# Replacing residues in a nanobody against an ACB domain-containing protein

The target is an ACB domain-containing protein from Oppiidae: MTTSAEQRFEAAVRVIRALPKSGHYKPTDELRLQFYAYYKQATDGPNTTKKPAFYDLVGKYKWEAWSRLGDTSREEAMEGYVRVFVESLKNMMVAEEDRDVFEPLAPFKEYLPDQSQQEV

The starting nanobody, numbered sequentially along its chain: EVQLQASGGGLVQAGGSLRLSCAASRSIADIPVLGWYRQAPGKQRELVASISIDRITAYPDSVKGRFAISRDNAENTVYLQMNSLKPEDTAVYYCNTQRVDEPDFWGQGTQVTVSS

In silico complex, binder last:
């Protein structure tokens, strides 16, 4: 139905789930919060949930990150998720050691047409 | 990943105090949020104290005013001062990082038993 944005979003989510947990890709907690917030906005829309208990500091950070997206549209949130994911891979590529780490990225290249390359 | 080991538990009478220590396997200076948790038999683990890298603390109402968390980044140690202890505080106490995803390792906790 929809767009290359939705296709790229679903591909990015699939790649992240397929990346090895052995330690070649280690996003920061700040990056994980960005992924969480964009994913929630893309799948559930704007945050209308109650703020978590104040002593749940990580839950509060997650809630605030999602809330900060406000009325960001579903498609815009999908684009945000993909943008943050692609940027994180540039940092990972500096640490690349083996071809086996490269295999999960192969389908991703097919899902990044020229329009994803332009950020001017 | 940092591993955290709690110690300092024991048997104490109601109204008494205990101080728990949590030794880290490596530096905690960069860990954004550390927490103390407890688990009583047959109950789910619950968060009882949190401390941020900026030393902002938070507690649930059940322990507020009685428990105090602190962190000593130079000694790689987190503390929990527990005052005015009640039998309901009886549990195994754990320390761990608070992360966006759940920690994989909890280690051994330290038993706190409060007699009436």
């Amino acid at each position: 139905m929809t767009t290359s944005a939705e296709q790229r979003f679903e591909a990015a989510v699939r790649v992240i789930r397929a990346l090895p947990k052995s330690g070649h890709y280690k996003p920061t907690d700040e990056l994980r919060l960005q992924f969480y917030a964009y994913y929630k906005q893309a799948t559930d829309g704007p945050n209308t949930t109650k703020k978590p208990a104040f002593y749940d500091l990580v839950g509060k950070y997650k809630w605030e990150a999602w809330s900060r997206l406000g009325d960001t549209s579903r498609e815009e949130a999908m684009e945000g998720y993909v943008r943050v994911f692609v940027e994180s891979l540039k940092n990972m590529m500096v640490a690349e050691e083996d071809r086996d780490v490269f295999e999960p990225l192969a389908p991703f290249k097919e899902y990044l047409p020229d329009q994803s390359q332009q950020e001017v | 990943e940092v591993q955290l080991q709690a110690s300092g538990g024991g048997l104490v009478q109601a109204g008494g105090s205990l101080r728990l220590s949590c030794a880290a396997s490596r530096s905690i200076a960069d860990i954004p949020v550390l927490g103390w948790y407890r688990q009583a038999p047959g109950k789910q683990r619950e968060l009882v104290a949190s401390i941020s890298i900026d030393r902002i603390t938070a507690y649930p109402d059940s322990v507020k005013g009685r428990f105090a968390i602190s962190r000593d980044n130079a000694e790689n140690t987190v503390y929990l001062q527990m005052n005015s202890l009640k039998p309901e505080d009886t549990a195994v106490y754990y320390c761990n990082t608070q992360r966006v995803d759940e920690p994989d390792f909890w280690g051994q906790g330290t038993q706190v038993t409060v007699s009436s």

All structures and outcomes here are predictions from a structural model, unverified by measurement.

## 1. P32K

May I ask whether P32K, in the binder's CDR1, weakens its hold on the target?

Yes, the predicted hold is weaker. The replacement trades a rigid proline for a flexible, positively charged lysine, but neither sequence can be placed reliably on the target, so contacts cannot explain the loss. The starting design remains the parent sequence.

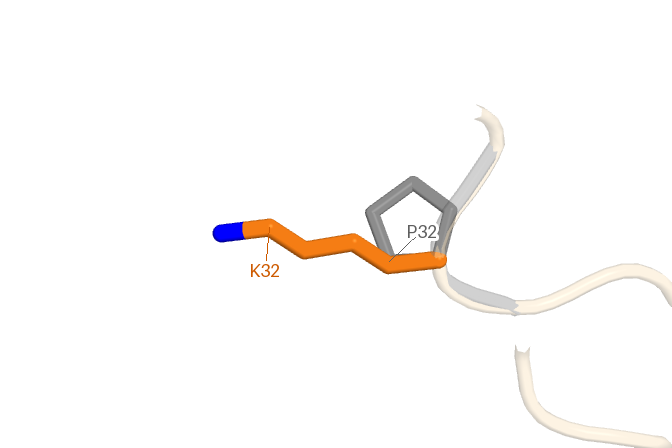
P32K, with the old binder laid onto the new pose and no target residue near enough to draw; close-ups show old side chains in gray, new ones in orange and target residues in blue. These views use one predicted model apiece and draw its polar contacts as dashes; the text counts only contacts that most of the models share.

## 2. V100S

Could you tell me whether V100S, in CDR3, damages the interface?

Yes, predicted binding suffers. Serine is smaller and more polar than valine, but with both poses uncertain, no particular contact can be blamed. The binder keeps V100.

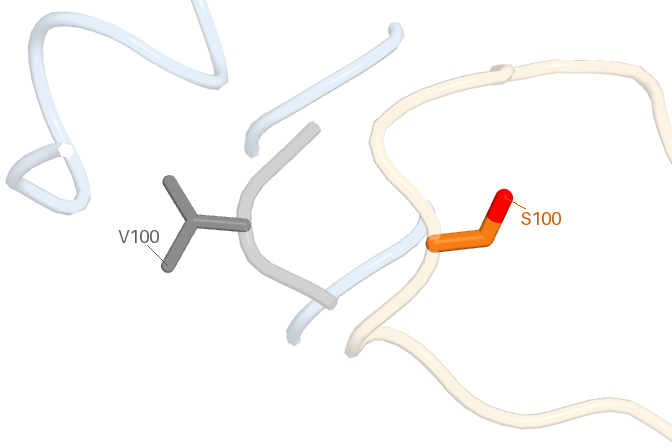
V100S, with the old binder laid onto the new pose and no target residue near enough to draw.

## 3. S50G, R99L and V100T

What is the net effect of combining S50G in CDR2 with R99L and V100T in CDR3?

A net loss in predicted binding. The variant removes a hydroxyl, drops a positive charge and makes valine's position more polar. Its placement is still unreliable, and the three effects cannot be separated. None is kept.

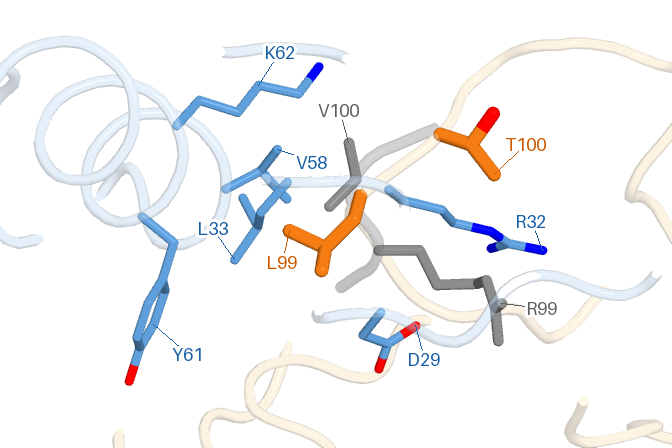
V100T and R99L, with target residues D29, R32, L33, V58, Y61 and K62.

## 4. P32K, S50M and Q98W

Before I order P32K in CDR1, S50M in CDR2 and Q98W in CDR3 together, do they hurt binding?

Yes, binding is expected to suffer. P32K is already unfavorable alone, and adding two larger hydrophobic residues does not rescue it. With no dependable pose to interpret, their own effects are unknown. The parent sequence stands.

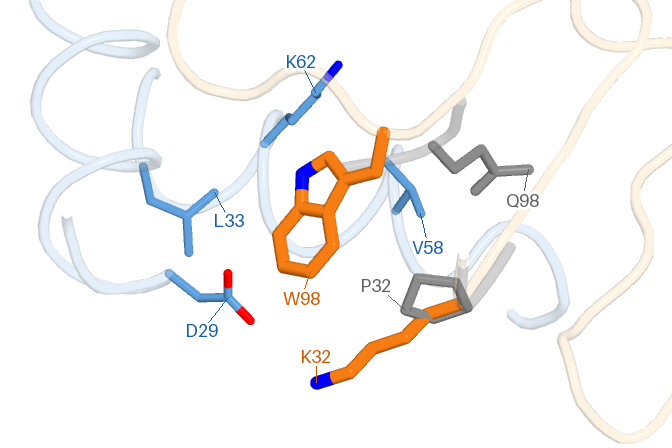
Q98W and P32K, with the old binder laid onto the new pose, and target residues D29, L33, V58 and K62.

## 5. A58P

How does A58P, in CDR2, affect affinity for the target?

Predicted affinity increases. The binder now settles into a well-defined pose, with its P58 resting against the target's F54, Y55 and L57. Proline restrains the backbone and offers a nonpolar ring, either of which may help it fit this hydrophobic patch. The variant becomes the parent sequence.

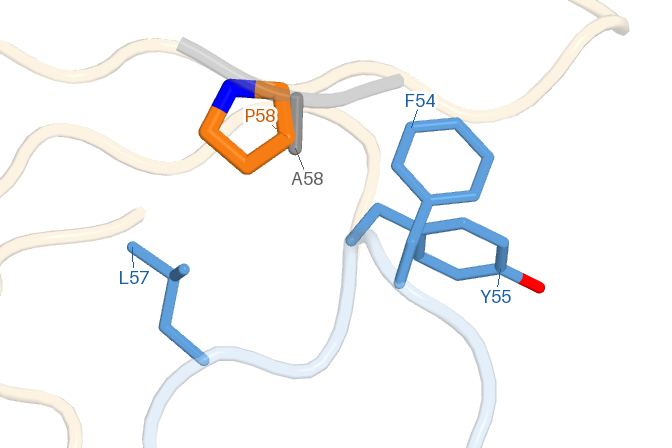
A58P, with target residues F54, Y55 and L57.

## 6. Q98M

Does Q98M, in CDR3, loosen the binder's grip?

Yes, the modelled grip loosens. Both glutamine and methionine lie against the target's V58. Methionine might seem the more natural partner for a valine, and the contacts do not explain the loss. Q98 stays.

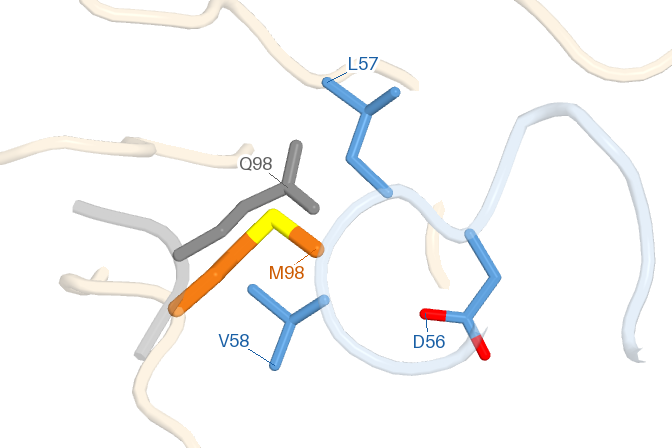
Q98M, with target residues D56, L57 and V58.

## 7. V100Y, D101Q and D104E

Do the CDR3 replacements V100Y, D101Q and D104E together damage the interface?

Yes, predicted binding suffers, and the pose becomes uncertain. In the parent sequence, V100 nestles among the target's R32, L33, Y36 and K62, and its backbone hydrogen-bonds to K62. The binder's D101 and D104 form salt bridges with target R32 and K21, respectively.

Tyrosine may crowd valine's site, glutamine gives up a charge, and glutamate moves one farther out. Any of these could contribute, and none is carried forward.

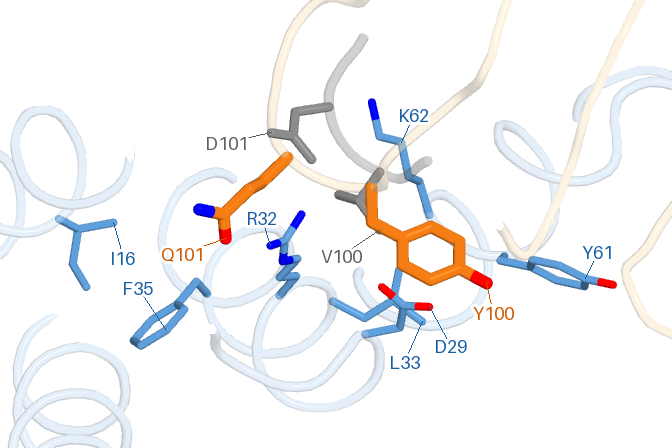
V100Y and D101Q, with target residues including D29, R32, L33 and K62.

## 8. S50N

What is the net effect of altering the parent sequence with S50N, in CDR2?

A net gain in predicted binding. Asparagine keeps serine's hydrogen bond to the backbone of target Y55, though it loses the packing against L57.

More changes in CDR3. The backbone hydrogen bond from V100 moves from target K62 to D29, and D101 switches its salt bridge from target R32 to K62. The binder's E102 comes to rest against R32, while its Q98 leaves target V58. The gain may come from this resettling more than from the local contact. S50N joins the parent sequence.

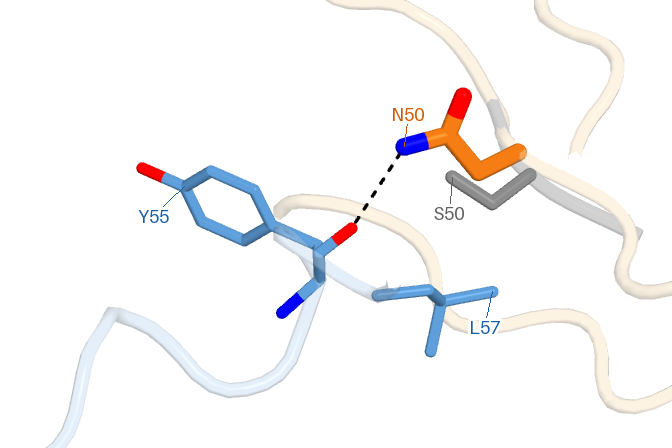
S50N, with target residues Y55 and L57.

## 9. V33I, N50D and S52P

Before I order V33I in CDR1 with N50D and S52P in CDR2, would the combination hurt binding?

Yes, predicted binding suffers badly, and no reliable pose remains. In the parent sequence, V33 sits against target L57 and V58, N50 bonds to the backbone of target Y55, and S52 grazes target L57 and Y61. Isoleucine adds bulk, aspartate swaps a hydrogen-bond donor for a negative charge, and proline constrains the loop. The variant cannot show which matters most, and all three are dropped.

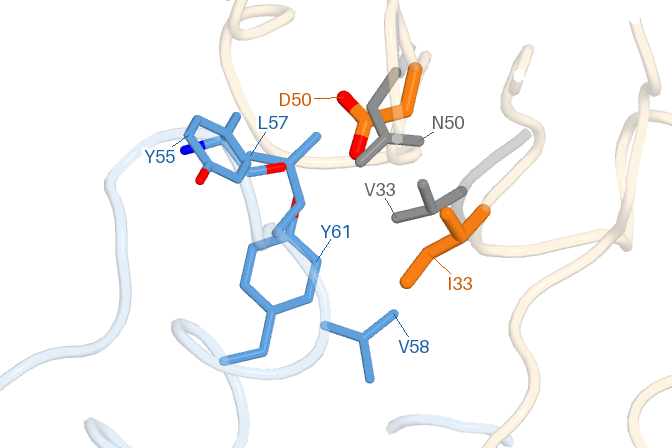
V33I and N50D, laid onto the earlier design's pose, with target residues Y55, L57, V58 and Y61.

## 10. N50Y

How does N50Y, in CDR2, affect affinity?

Predicted affinity falls sharply, and the binder no longer has a clear placement. Serine and asparagine both hydrogen-bond to the backbone of target Y55 from this position. Tyrosine is probably too large for the space they occupy. N50 is retained.

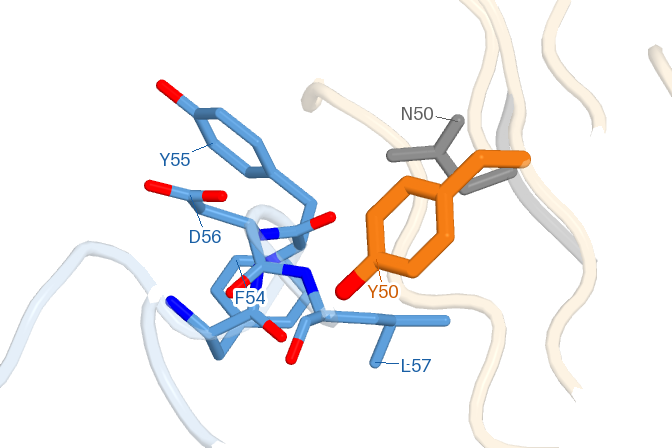
N50Y, laid onto the earlier design's pose, with target residues F54, Y55, D56 and L57.

## 11. Y59G, R99K and D101G

Does Y59G in CDR2, together with R99K and D101G in CDR3, reduce the binder's hold?

Yes, the predicted hold is far weaker, and the pose is unresolved. The parent's Y59 only brushes target F54, but R99 and D101 form salt bridges with target D29 and K62, respectively. Lysine keeps arginine's charge with a different geometry, while glycine removes aspartate's charge entirely. Disturbed charge pairing or a floppier backbone could be responsible. The parent sequence is unchanged.

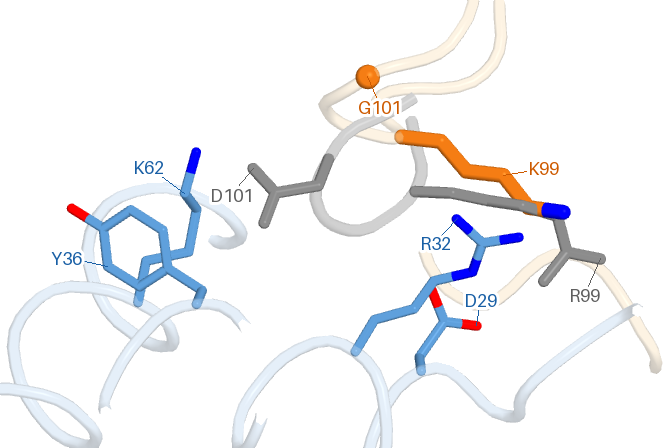
D101G and R99K, laid onto the earlier design's pose, with target residues D29, R32, Y36 and K62.

## 12. P32T, I51V and E102L

Can you tell me whether P32T in CDR1, I51V in CDR2 and E102L in CDR3 together damage the interface?

Yes, modelled binding suffers greatly, leaving no trustworthy pose. The parent's P32 rests on target D29, I51 lightly touches target L57, and E102 lies along target R32 in a salt bridge. The variant removes a backbone restraint, trims a hydrophobic side chain and erases a charge, so the cause is ambiguous. It is set aside.

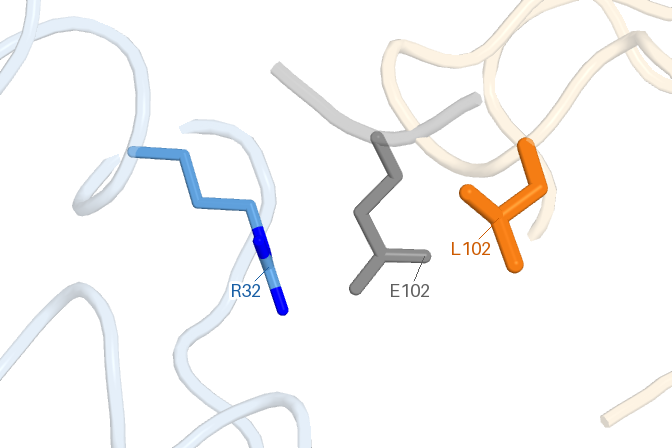
E102L, laid onto the earlier design's pose, with target residue R32.

## 13. E102L

What is the net effect of E102L alone?

A large net loss in predicted binding, again without a settled pose. Leucine cannot reproduce glutamate's salt bridge with target R32, which suggests that this parent sequence depends on the pairing. This replacement could by itself account for the previous variant's result. E102 stays.

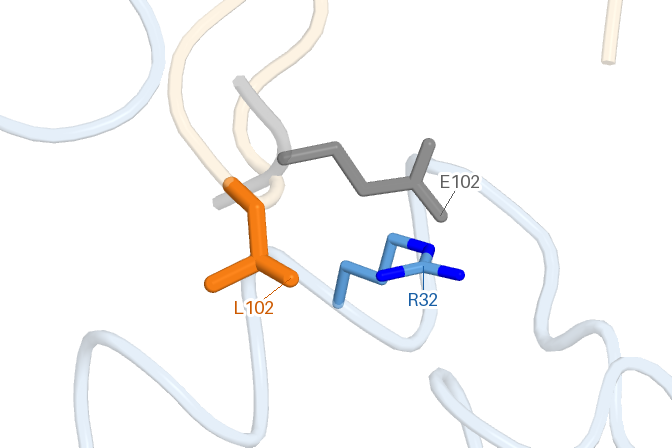
E102L alone, laid onto the earlier design's pose, with target residue R32.

## 14. P32L

Before I put P32L, in CDR1, on the order sheet, does it hurt binding?

No, it is predicted to help. Proline rests only on target D29. Leucine keeps that contact, reaches target V58 and Y61, and adds a backbone hydrogen bond to D29, plausibly through the amide hydrogen that proline lacks. In CDR2, the binder's S52 and D54 gain hydrogen bonds to target Y61, and S52 also packs against it.

Lysine has the same amide hydrogen but is unfavorable in the starting design, so leucine's hydrophobic side chain probably matters too. P32L joins the parent sequence.

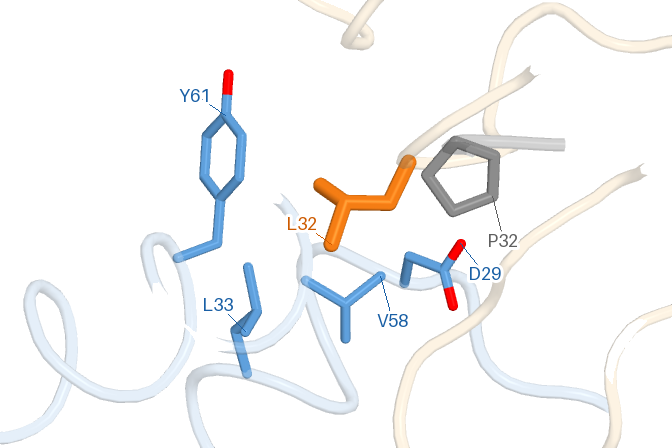
P32L, with target residues D29, L33, V58 and Y61.

## 15. N50S

How does N50S, restoring the original CDR2 serine, affect affinity?

There is no discernible effect on predicted affinity. In this parent sequence, N50 bonds to the backbone of target Y55 and packs against L57, whereas serine merely brushes L57. A backbone hydrogen bond from binder V100 to target R32 also disappears. The contacts added with L32 may make asparagine less important than before. The parent keeps N50.

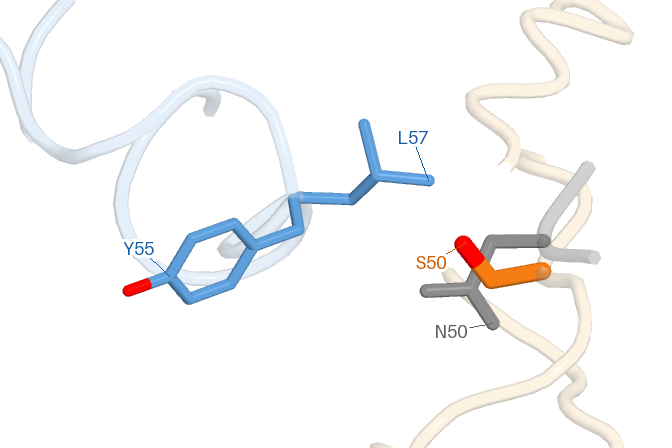
N50S, with target residues Y55 and L57.

## 16. I56V

Does I56V, in CDR2, weaken the hold on the target?

No, the predicted hold is about the same. Isoleucine only skims target L57, K60 and Y61, and the shorter valine still skims L57 and Y61. Such light contact probably contributes little. I56 is retained.

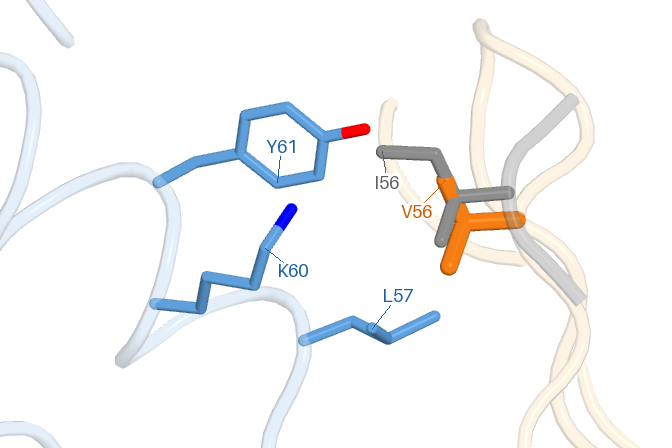
I56V, with target residues L57, K60 and Y61.

## 17. I31L

Could you tell me whether I31L, in CDR1, damages the interface?

No, predicted binding holds roughly steady. The two side chains are similar in size and chemistry, and both make only glancing contact with target D29. The backbone hydrogen bond from binder V100 to target R32 again disappears at no evident cost. The parent keeps I31.

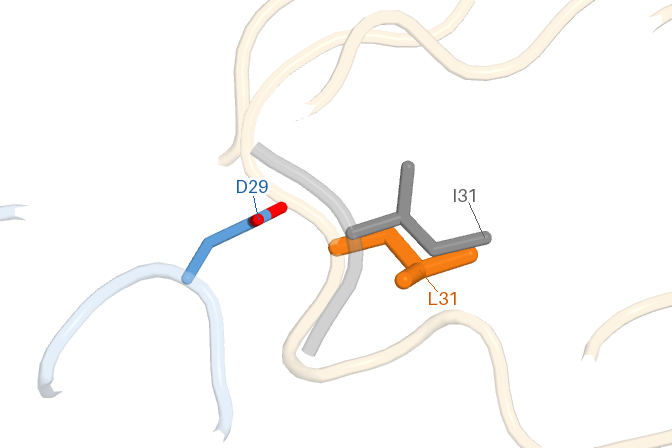
I31L, with target residue D29.

## 18. D30G, P58A and E102L

What is the net effect of combining D30G in CDR1, P58A in CDR2 and E102L in CDR3?

A net gain in predicted binding. The parent's D30 grazes target T28 and D29, while glycine grazes only D29. The restored A58 still rests on target F54 and L57 but loses Y55. The binder's L102 lies against target R32 without a salt bridge, and V100 loses its backbone hydrogen bond to that arginine.

These contacts do not explain the gain. Removing a negative charge near target D29 may ease repulsion, and the anchoring from L32 may make the once costly E102L tolerable, but no replacement can be credited individually. All three are carried forward.

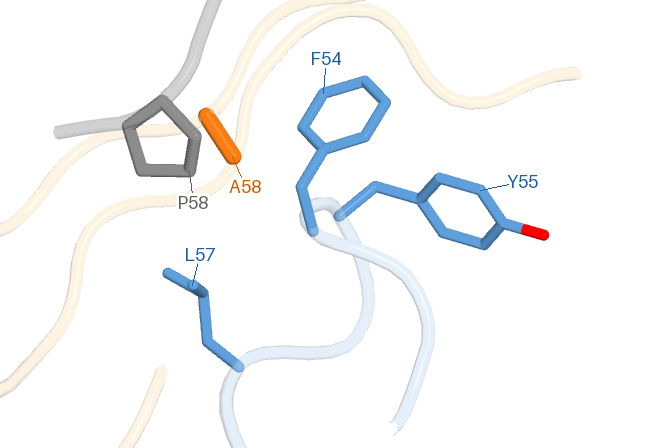
P58A, with target residues F54, Y55 and L57.

## What the predictions favor

Variant 18 is the best overall, with a confidently modelled interface and far better predicted binding than the starting design. It differs from the start by D30G, P32L, S50N and E102L.

Its sequence is: EVQLQASGGGLVQAGGSLRLSCAASRSIAGILVLGWYRQAPGKQRELVANISIDRITAYPDSVKGRFAISRDNAENTVYLQMNSLKPEDTAVYYCNTQRVDLPDFWGQGTQVTVSS

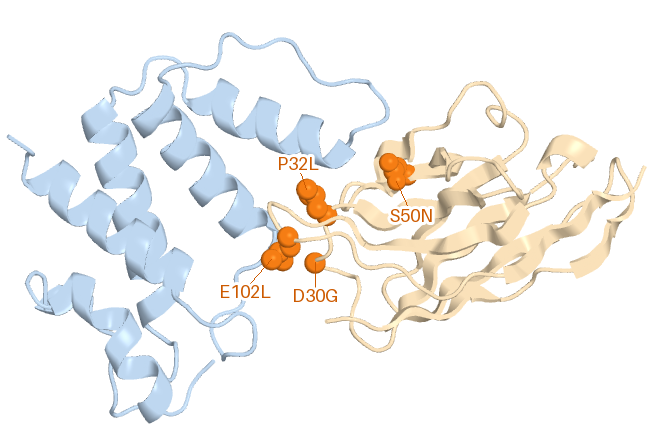
The final complex, with the target in pale blue, the binder in pale orange and side chains that differ from the start as orange spheres.

The predictions favor nonpolar side chains over the target's F54, Y55, L57, V58 and Y61. The binder's L32 covers V58 and Y61, V33 meets L57 and V58, and framework L47 rests on Y55. Alanine or proline at binder position 58 fits against F54 and L57. Small polar residues complete this face, with N50 bonding to the backbone of target Y55, and S52 and D54 bonding to target Y61.

At the charged part of the site, the predictions favor a positive R99 opposite target D29 and a negative D101 opposite target K62. Between them, the compact V100 packs among target D29, R32, L33 and K62. The backbones of binder L32 and V100 both hydrogen-bond to D29. The binder's R26 and R99 remain near like charges, target K26 and R32 respectively, at an unknown cost.

The predictions argue against tyrosine at binder position 50, methionine at 98 and, at least in the starting design, lysine at 32 or serine at 100. Combinations that alter R99 or D101 also fare worse, while conservative replacements at 31 and 56 change little. Removing the negative charge at 102 calls for caution, since leucine is favored there only in a design that also carries L32, G30 and A58.